Side-chain edits to a minibinder against cingulin

The target is a largely helical protein listed as cingulin from Streptococcus, possibly just one domain of it. The site runs along two of its helices and the loop between them, with hydrophobic and aromatic side chains down the middle and charged ones at the edges.

Target sequence: MEIQKKIDRLDDDHIAFRKKVSEYEWDYQDMRREAKNVSEQMSEWILSFCRNSPDTVPSYELRQIEENREIFERKIQRYEERLNKTYHEENRIYNKKLEELEKEKKNS

The starting binder, 66 residues with two helices: DELKEARDAFREFIRLTASIAKSPIMRRMKRGGDGGDSDEVREALEEIEKFLEEKLKKYKEERDRE

Here is the predicted structure of the unmutated complex.
Amino acid sequence: MEIQKKIDRLDDDHIAFRKKVSEYEWDYQDMRREAKNVSEQMSEWILSFCRNSPDTVPSYELRQIEENREIFERKIQRYEERLNKTYHEENRIYNKKLEELEKEKKNS
Amino acid sequence: DELKEARDAFREFIRLTASIAKSPIMRRMKRGGDGGDSDEVREALEEIEKFLEEKLKKYKEERDRE
């Protein structure tokens, strides 16, 4: 009755939460991929553009681009780790709330 | 919002990387080429900006809680 409506709402909220987590995971992975793509294209562009100047090898800039990608990669990894912690904690809370509501349903 | 923070970090990564990549171009302009080099440099910079704009635009259309 009223308890079943609470269970249905809890389930709906949990489904929405899981969809949101999946969207975040996809976006983080996509940003990782795009950062690698940007780094590779900028490095290739520099090398192509400097090809006519054999005395000017842009090794410093190439190293800086890769270092920046690595720094960004570590930031995304930390966001992914935080998302994973949130996911597990919310699952724990959901299971606890569901168990409590199922008990109430039985006792009524 | 952590996803917004991640997108902000991505934008900063893009800006920094673009700045670094433009440095060799600016050095080549100072050494001086004929008019062909000048047009080539301008076109390369435009192509880079178009590429970067496309990457940044991908994450701009996000549902928000504002």
């Amino acid at each position: 009755m009223e308890i079943q409506k609470k269970i249905d709402r809890l389930d709906d909220d949990h489904i929405a939460f899981r969809k949101k987590v999946s969207e975040y995971e996809w976006d983080y992975q996509d940003m990782r991929r795009e950062a690698k793509n940007v780094s590779e294209q900028m490095s290739e562009w520099i090398l192509s553009f400097c090809r006519n100047s054999p005395d000017t090898v842009p090794s410093y800039e190439l190293r800086q681009i890769e270092e920046n990608r690595e720094i960004f990669e570590r930031k995304i990894q930390r966001y992914e780790e935080r998302l994973n912690k949130t996911y597990h904690e919310e699952n724990r809370i959901y299971n606890k709330k569901l168990e409590e509501l199922e008990k109430e349903k039985k006792n009524s | 919002d952590e996803l917004k923070e991640a997108r902000d970090a991505f934008r900063e990564f893009i800006r920094l990387t673009a700045s670094i990549a433009k440095s060799p171009i600016m050095r080549r302009m100072k050494r001086g080429g004929d008019g062909g080099d000048s047009d080539e440099v301008r076109e390369a910079l435009e192509e880079i900006e178009k590429f970067l704009e496309e990457k940044l635009k991908k994450y701009k259309e996000e549902r928000d809680r504002e």

All structures and binding effects here are predictions from modelled interfaces, not measurements. Each variant is built on and compared with the template, meaning the best design so far, and its edits are dropped unless it becomes the new template.

E5Y+F13S+K55T+K58E is far less likely to bind, by the model. It has no reliable pose, so only the old contacts offer clues. Serine cannot fill the space binder Phe13 occupies among target Ala35, Val38 and Phe72, and Glu58 puts a negative charge where lysine paired with target Asp30 and Glu34. Either could contribute.

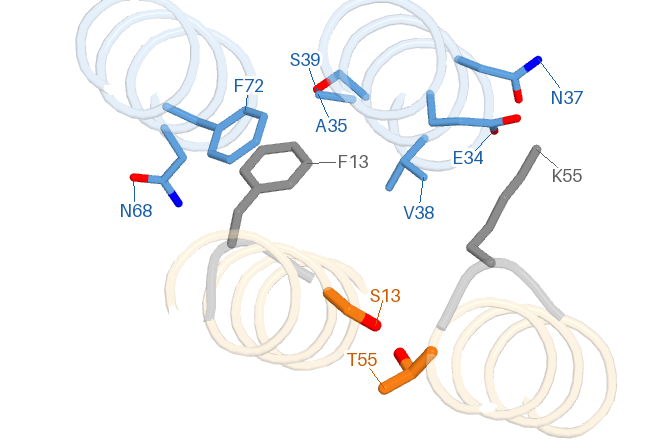
F13S and K55T laid onto the earlier pose near target Glu34, Val38 and Phe72, with old side chains gray, new ones orange and target residues blue. Here and below, any dashes link polar atoms that lie close in one sampled model; some don't hold up in repeat predictions, and the text doesn't count them.

D1N+L3N leaves predicted binding about unchanged. Binder position 1 loses its hydrogen bond to target Tyr24, while Asn3 keeps leucine's contact with that ring and hydrogen-bonds to target Asp27. This tip of the binder seems to tolerate polar replacements.

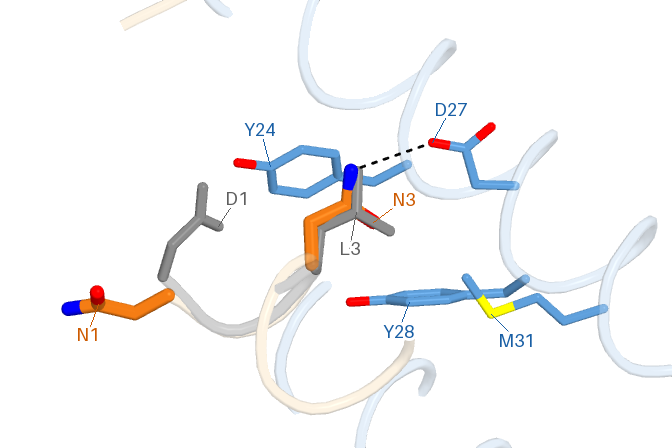
L3N and D1N beside target Tyr24, Asp27 and Tyr28.

With E5T+F13W+I14M+R31M, the expectation is a much weaker binder, again without a trustworthy pose. Tryptophan may be too bulky for the space around binder Phe13, but the variant also alters residues that meet target Tyr79 and Val38, so the cause stays open.

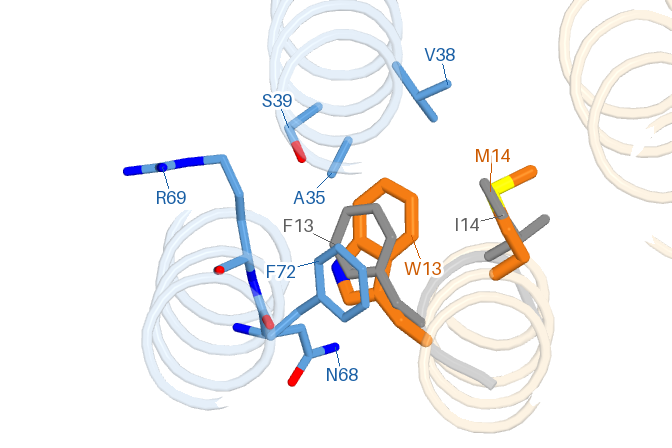
F13W and I14M near target Ala35, Val38 and Phe72.

A21S+P24V+R31K+I48V is about as likely to bind as the template. Binder Ser21 only grazes target Met42 and Ile46, where alanine packed, while Lys31 gains a salt bridge to target Asp55. Both new valines keep their predecessors' contacts, so small losses and gains may cancel.

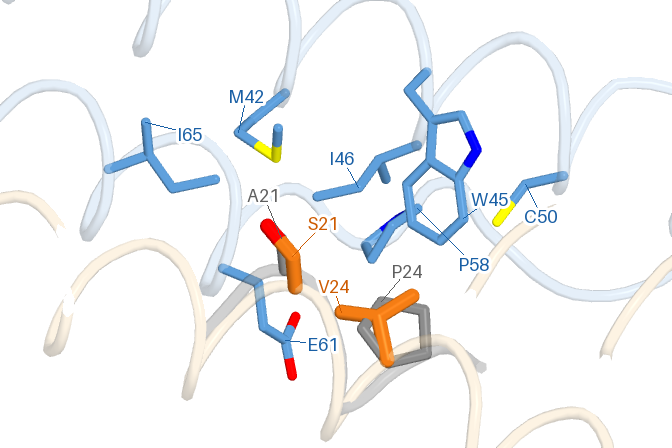
P24V and A21S near target Met42, Ile46 and Glu61.

A9D+V41L+K55A+E62F also makes no real difference to the prediction. Binder Asp9 adds a salt bridge to target Lys75 and a hydrogen bond to Tyr79, and Phe62 removes a negative charge near target Asp27. Ala55, however, gives up the salt bridge to target Glu34.

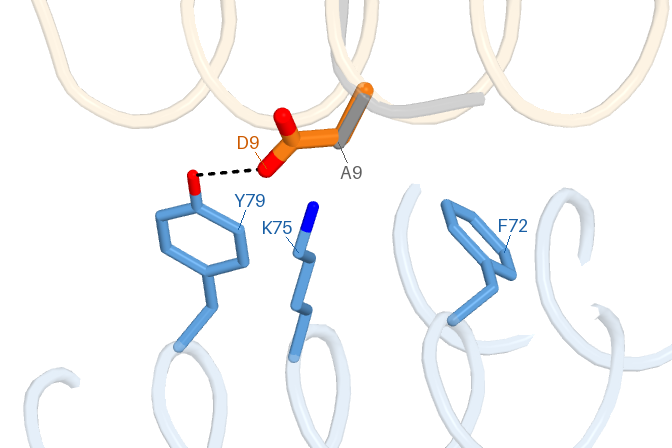
A9D with target Phe72, Lys75 and Tyr79.

For I20H+I48V, the modelled chance of binding holds steady. Binder His20 lies against target Glu61, Gln64 and Ile65 as isoleucine did, and Val48 still reaches target Met42 and Trp45. The fairly polar surroundings of position 20 may explain why histidine is acceptable.

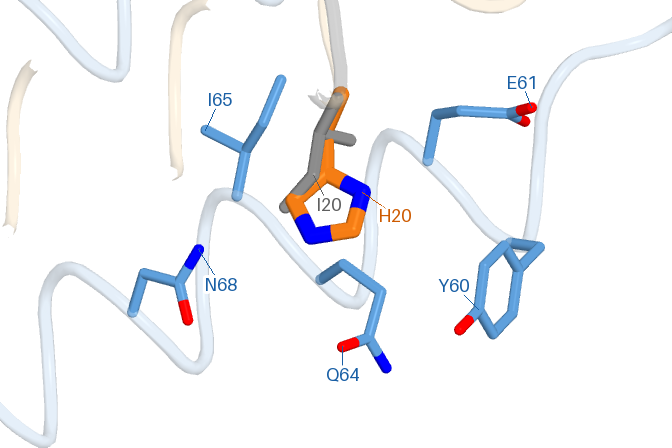
I20H beside target Glu61, Gln64 and Ile65.

A9D+E47K is more likely to bind, by the model, and becomes the template. Binder Asp9 keeps alanine's contact with target Phe72 and again bonds to Lys75 and Tyr79, which suit a carboxylate. On the binder's second helix, Lys47 rests on target Trp45, where glutamate had no stable contact. The earlier variant with A9D was neutral, so the gain belongs to this pair rather than to aspartate alone.

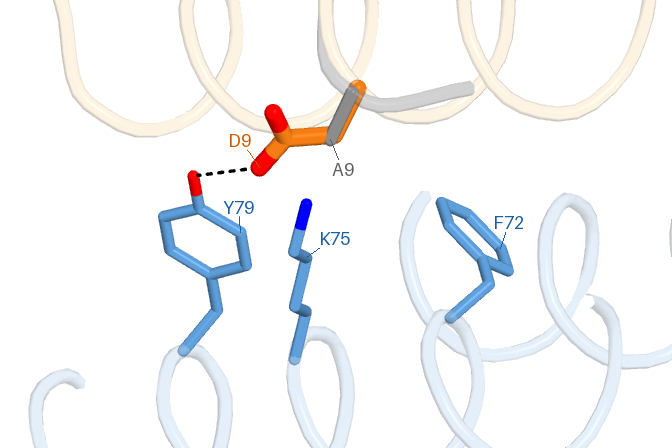
A9D next to target Phe72, Lys75 and Tyr79.

F10M+R27Q is expected to be a weaker binder. Binder Met10 touches the same target residues as phenylalanine, including Met31 and Phe72, but Gln27 loses the salt bridge to target Glu61. The pose shifts and some packing along the binder's first helix disappears. A rigid ring and a charge pair may both help keep that helix in register.

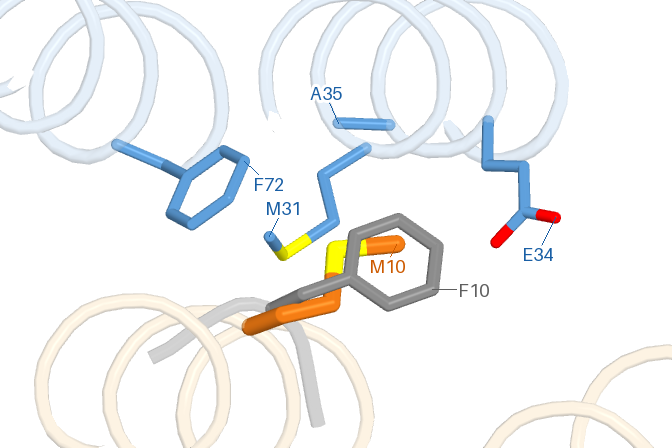
F10M among target Met31, Glu34, Ala35 and Phe72.

The model finds L3V+E5K+A6L+I48S far less likely to bind. Binder Val3 and Lys5 have only marginal contact with target Tyr24 and Tyr79, respectively, while the larger Leu6 keeps alanine's neighbours. Ser48 leaves target Met42 and Trp45 and hydrogen-bonds to Glu34 in a shifted pose. Losing that hydrophobic support is one plausible cause.

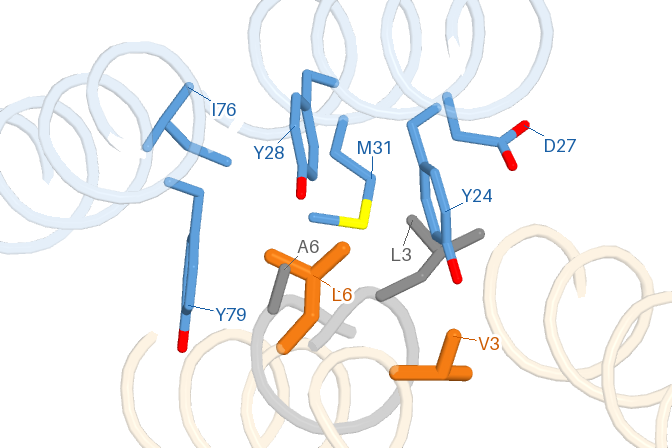
A6L and L3V near target Tyr24, Tyr28, Met31 and Tyr79.

L3W+R31H+K47Q+K58R likewise gives a much weaker predicted binder. Binder Trp3 trades contact with target Tyr28 for Met31, and Gln47 hardly reaches target Trp45. Arg58 keeps the positive charge yet loses lysine's salt bridges to target Asp30 and Glu34, which suggests that geometry matters along with charge.

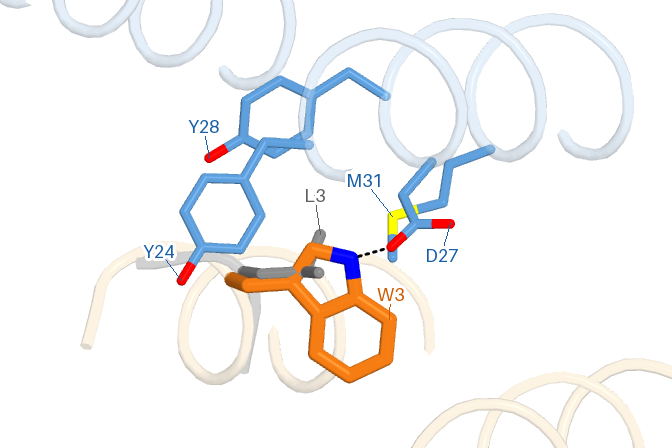
L3W with target Tyr24, Asp27, Tyr28 and Met31.

P24A+R28L comes out about equally likely to bind. Binder Ala24 retains proline's contacts, and Leu28 extends from target Phe49 to Cys50, Thr56 and Pro58. The broader contact brings no predicted advantage.

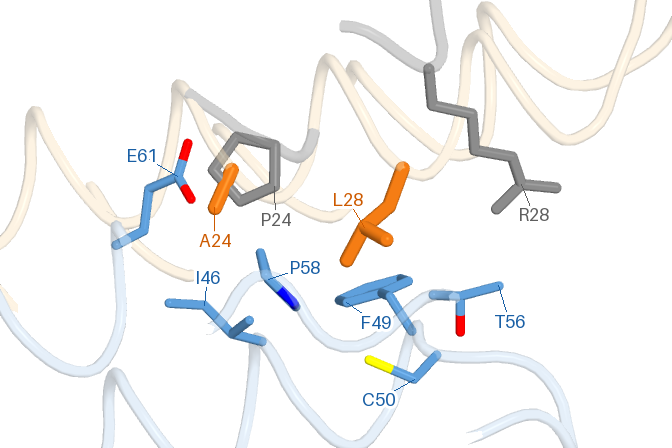
P24A and R28L near target Ile46, Phe49, Cys50 and Pro58.

R28L+R31E is also neutral in the model. Binder Leu28 sits against target Phe49 and Cys50. Reversing the charge at binder position 31 seems to cost little, probably because arginine only brushed target Ser53 and Thr56.

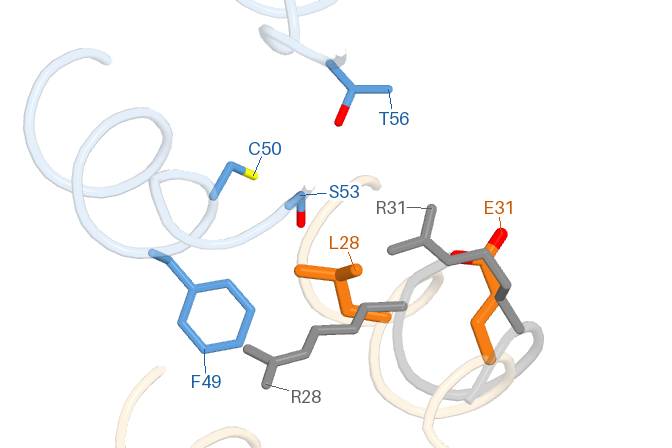
R28L and R31E near target Phe49, Cys50, Ser53 and Thr56.

I20A+R28L+V41L+E62F is expected to be a stronger binder, and all four edits enter the template. Binder Ala20 touches only target Gln64, Leu28 meets target Cys50 and Thr56, and Leu41 and Phe62 contribute little or no direct contact. Elsewhere, binder Ser23 gains a hydrogen bond to target Glu61, and Ile48 and Leu52 reach target Phe49 and Val38. The smaller residue at position 20 may let the helices settle differently. The other three edits have appeared in neutral variants, but I20A is never tested alone.

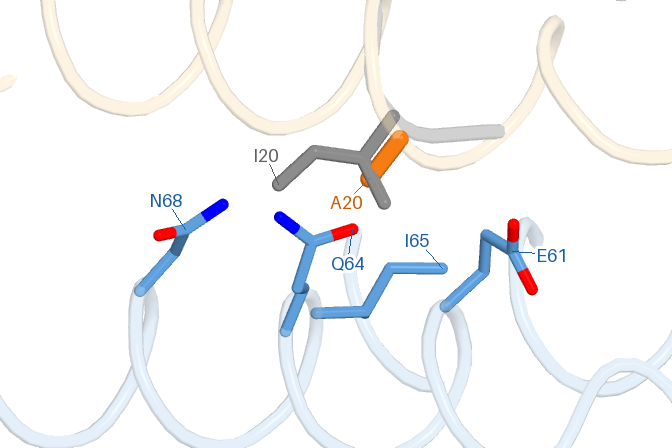
I20A beside target Glu61, Gln64 and Ile65.

E2D+K55A is neither more nor less likely to bind, by the model. The shorter binder Asp2 still pairs with target Arg82. Ala55 loses the salt bridge to target Glu34, so that pairing looks dispensable here.

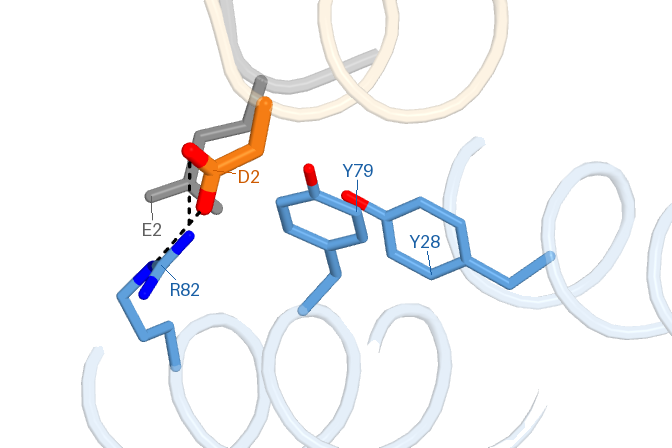
E2D near target Tyr79 and Arg82.

With E2D+R27K, expected binding strength stays much the same. Both edits conserve charge, and the salt bridges from binder positions 2 and 27 to target Arg82 and Glu61 survive.

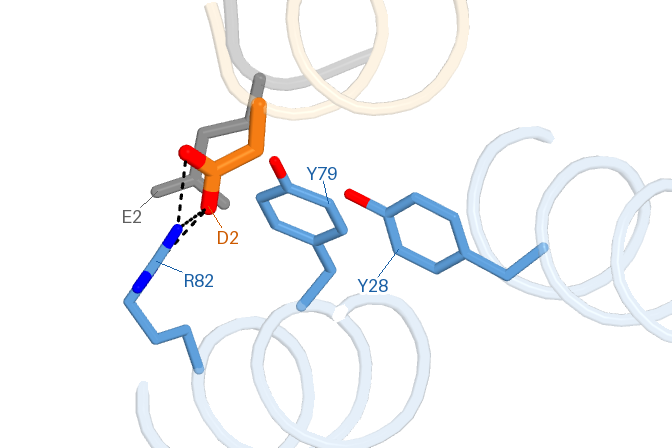
E2D with target Tyr28, Tyr79 and Arg82.

E2Y+L16F+I48Y+K58N makes binding far less likely in the model. Binder Tyr2 abandons target Arg82 for Tyr24, Leu83 and Thr86, and Phe16 adds packing on target Gln64 and Asn68. But Tyr48 loses target Phe49, Asn58 cannot replace lysine's salt bridges, and binder Arg7 parts from target Asp27. The added rings apparently do not make up for these losses.

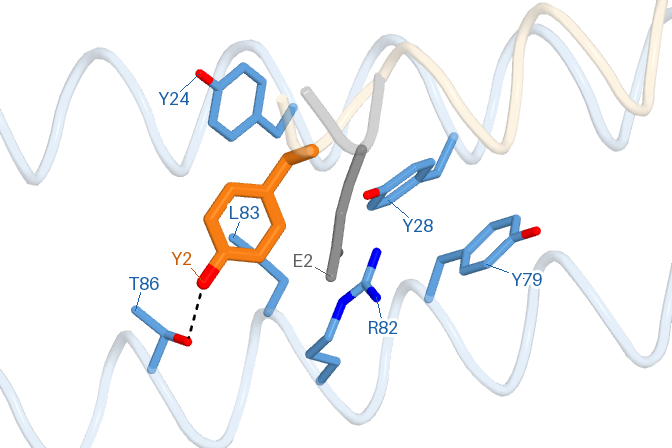
E2Y among target Tyr24, Tyr28, Arg82, Leu83 and Thr86.

A weaker binder is expected from E2D+A20M+I48E+K55R. Binder Asp2 and Arg55 preserve their salt bridges, and Met20 restores contact with target Glu61 and Ile65. Glu48 loses target Phe49 and places a charge against Met42 and Trp45, which is probably costly, though renewed bulk at binder position 20 could also contribute.

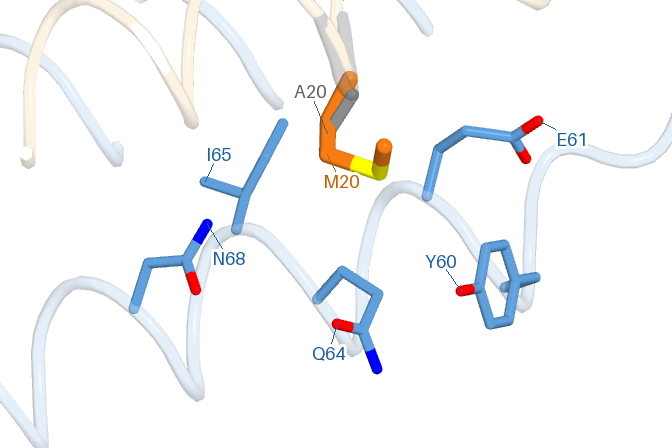
A20M beside target Glu61, Gln64 and Ile65.

L3M+S23D+I48V+K58T is less likely to bind, by the model. Binder Met3 keeps leucine's contacts, and Val48, tolerated earlier, loses target Phe49. The likelier problems are electrostatic: binder Asp23 replaces a hydrogen bond to target Glu61 with a like charge, and Thr58 loses the pairing with target Asp30 and Glu34.

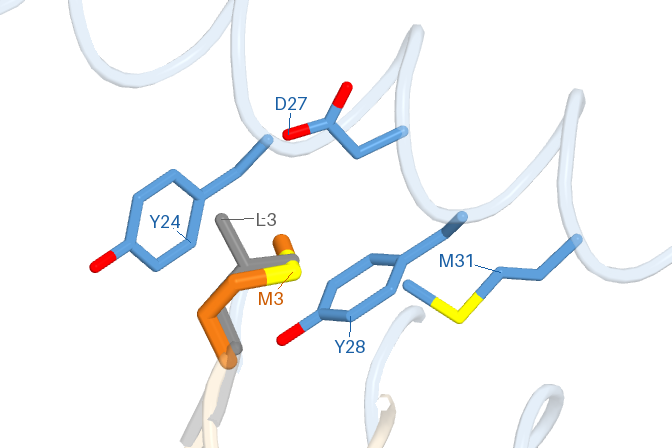
L3M near target Tyr24, Asp27 and Tyr28.

The best design overall carries A9D+I20A+R28L+V41L+E47K+E62F. It has a confidently modelled interface and is expected to be a much stronger binder than the starting design.

Final sequence: DELKEARDDFREFIRLTASAAKSPIMRLMKRGGDGGDSDELREALEKIEKFLEEKLKKYKEFRDRE

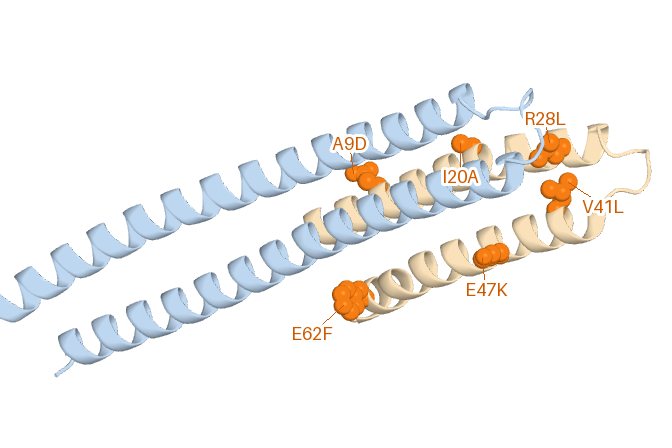
The final complex, with the target pale blue, the binder pale orange and side chains that differ from the start as orange spheres.

For this target, the predictions favor a hydrophobic centre flanked by matched charges, although edits made in groups leave individual contributions uncertain. Keep binder Phe10 and Phe13 against target Met31, Ala35, Val38 and Phe72. Keep a branched aliphatic residue at binder position 48, with Phe51 and Leu52 nearby, to cover target Val38, Met42, Trp45 and Phe49.

At the edges, the model favors binder Asp9 by target Lys75 and Tyr79 together with Lys47 on target Trp45. It also favors keeping an acid at binder position 2 for target Arg82, a base at binder position 27 for target Glu61, and binder Lys58 for target Asp30 and Glu34. Alanine at binder position 20 works in the best combination, while positions 24, 28, 31 and 55 look forgiving.

The predictions argue against an acid facing target Glu61 and against serine, glutamate or tyrosine at binder position 48. Every variant that replaces binder Phe10, Phe13 or Lys58 is also expected to bind more weakly.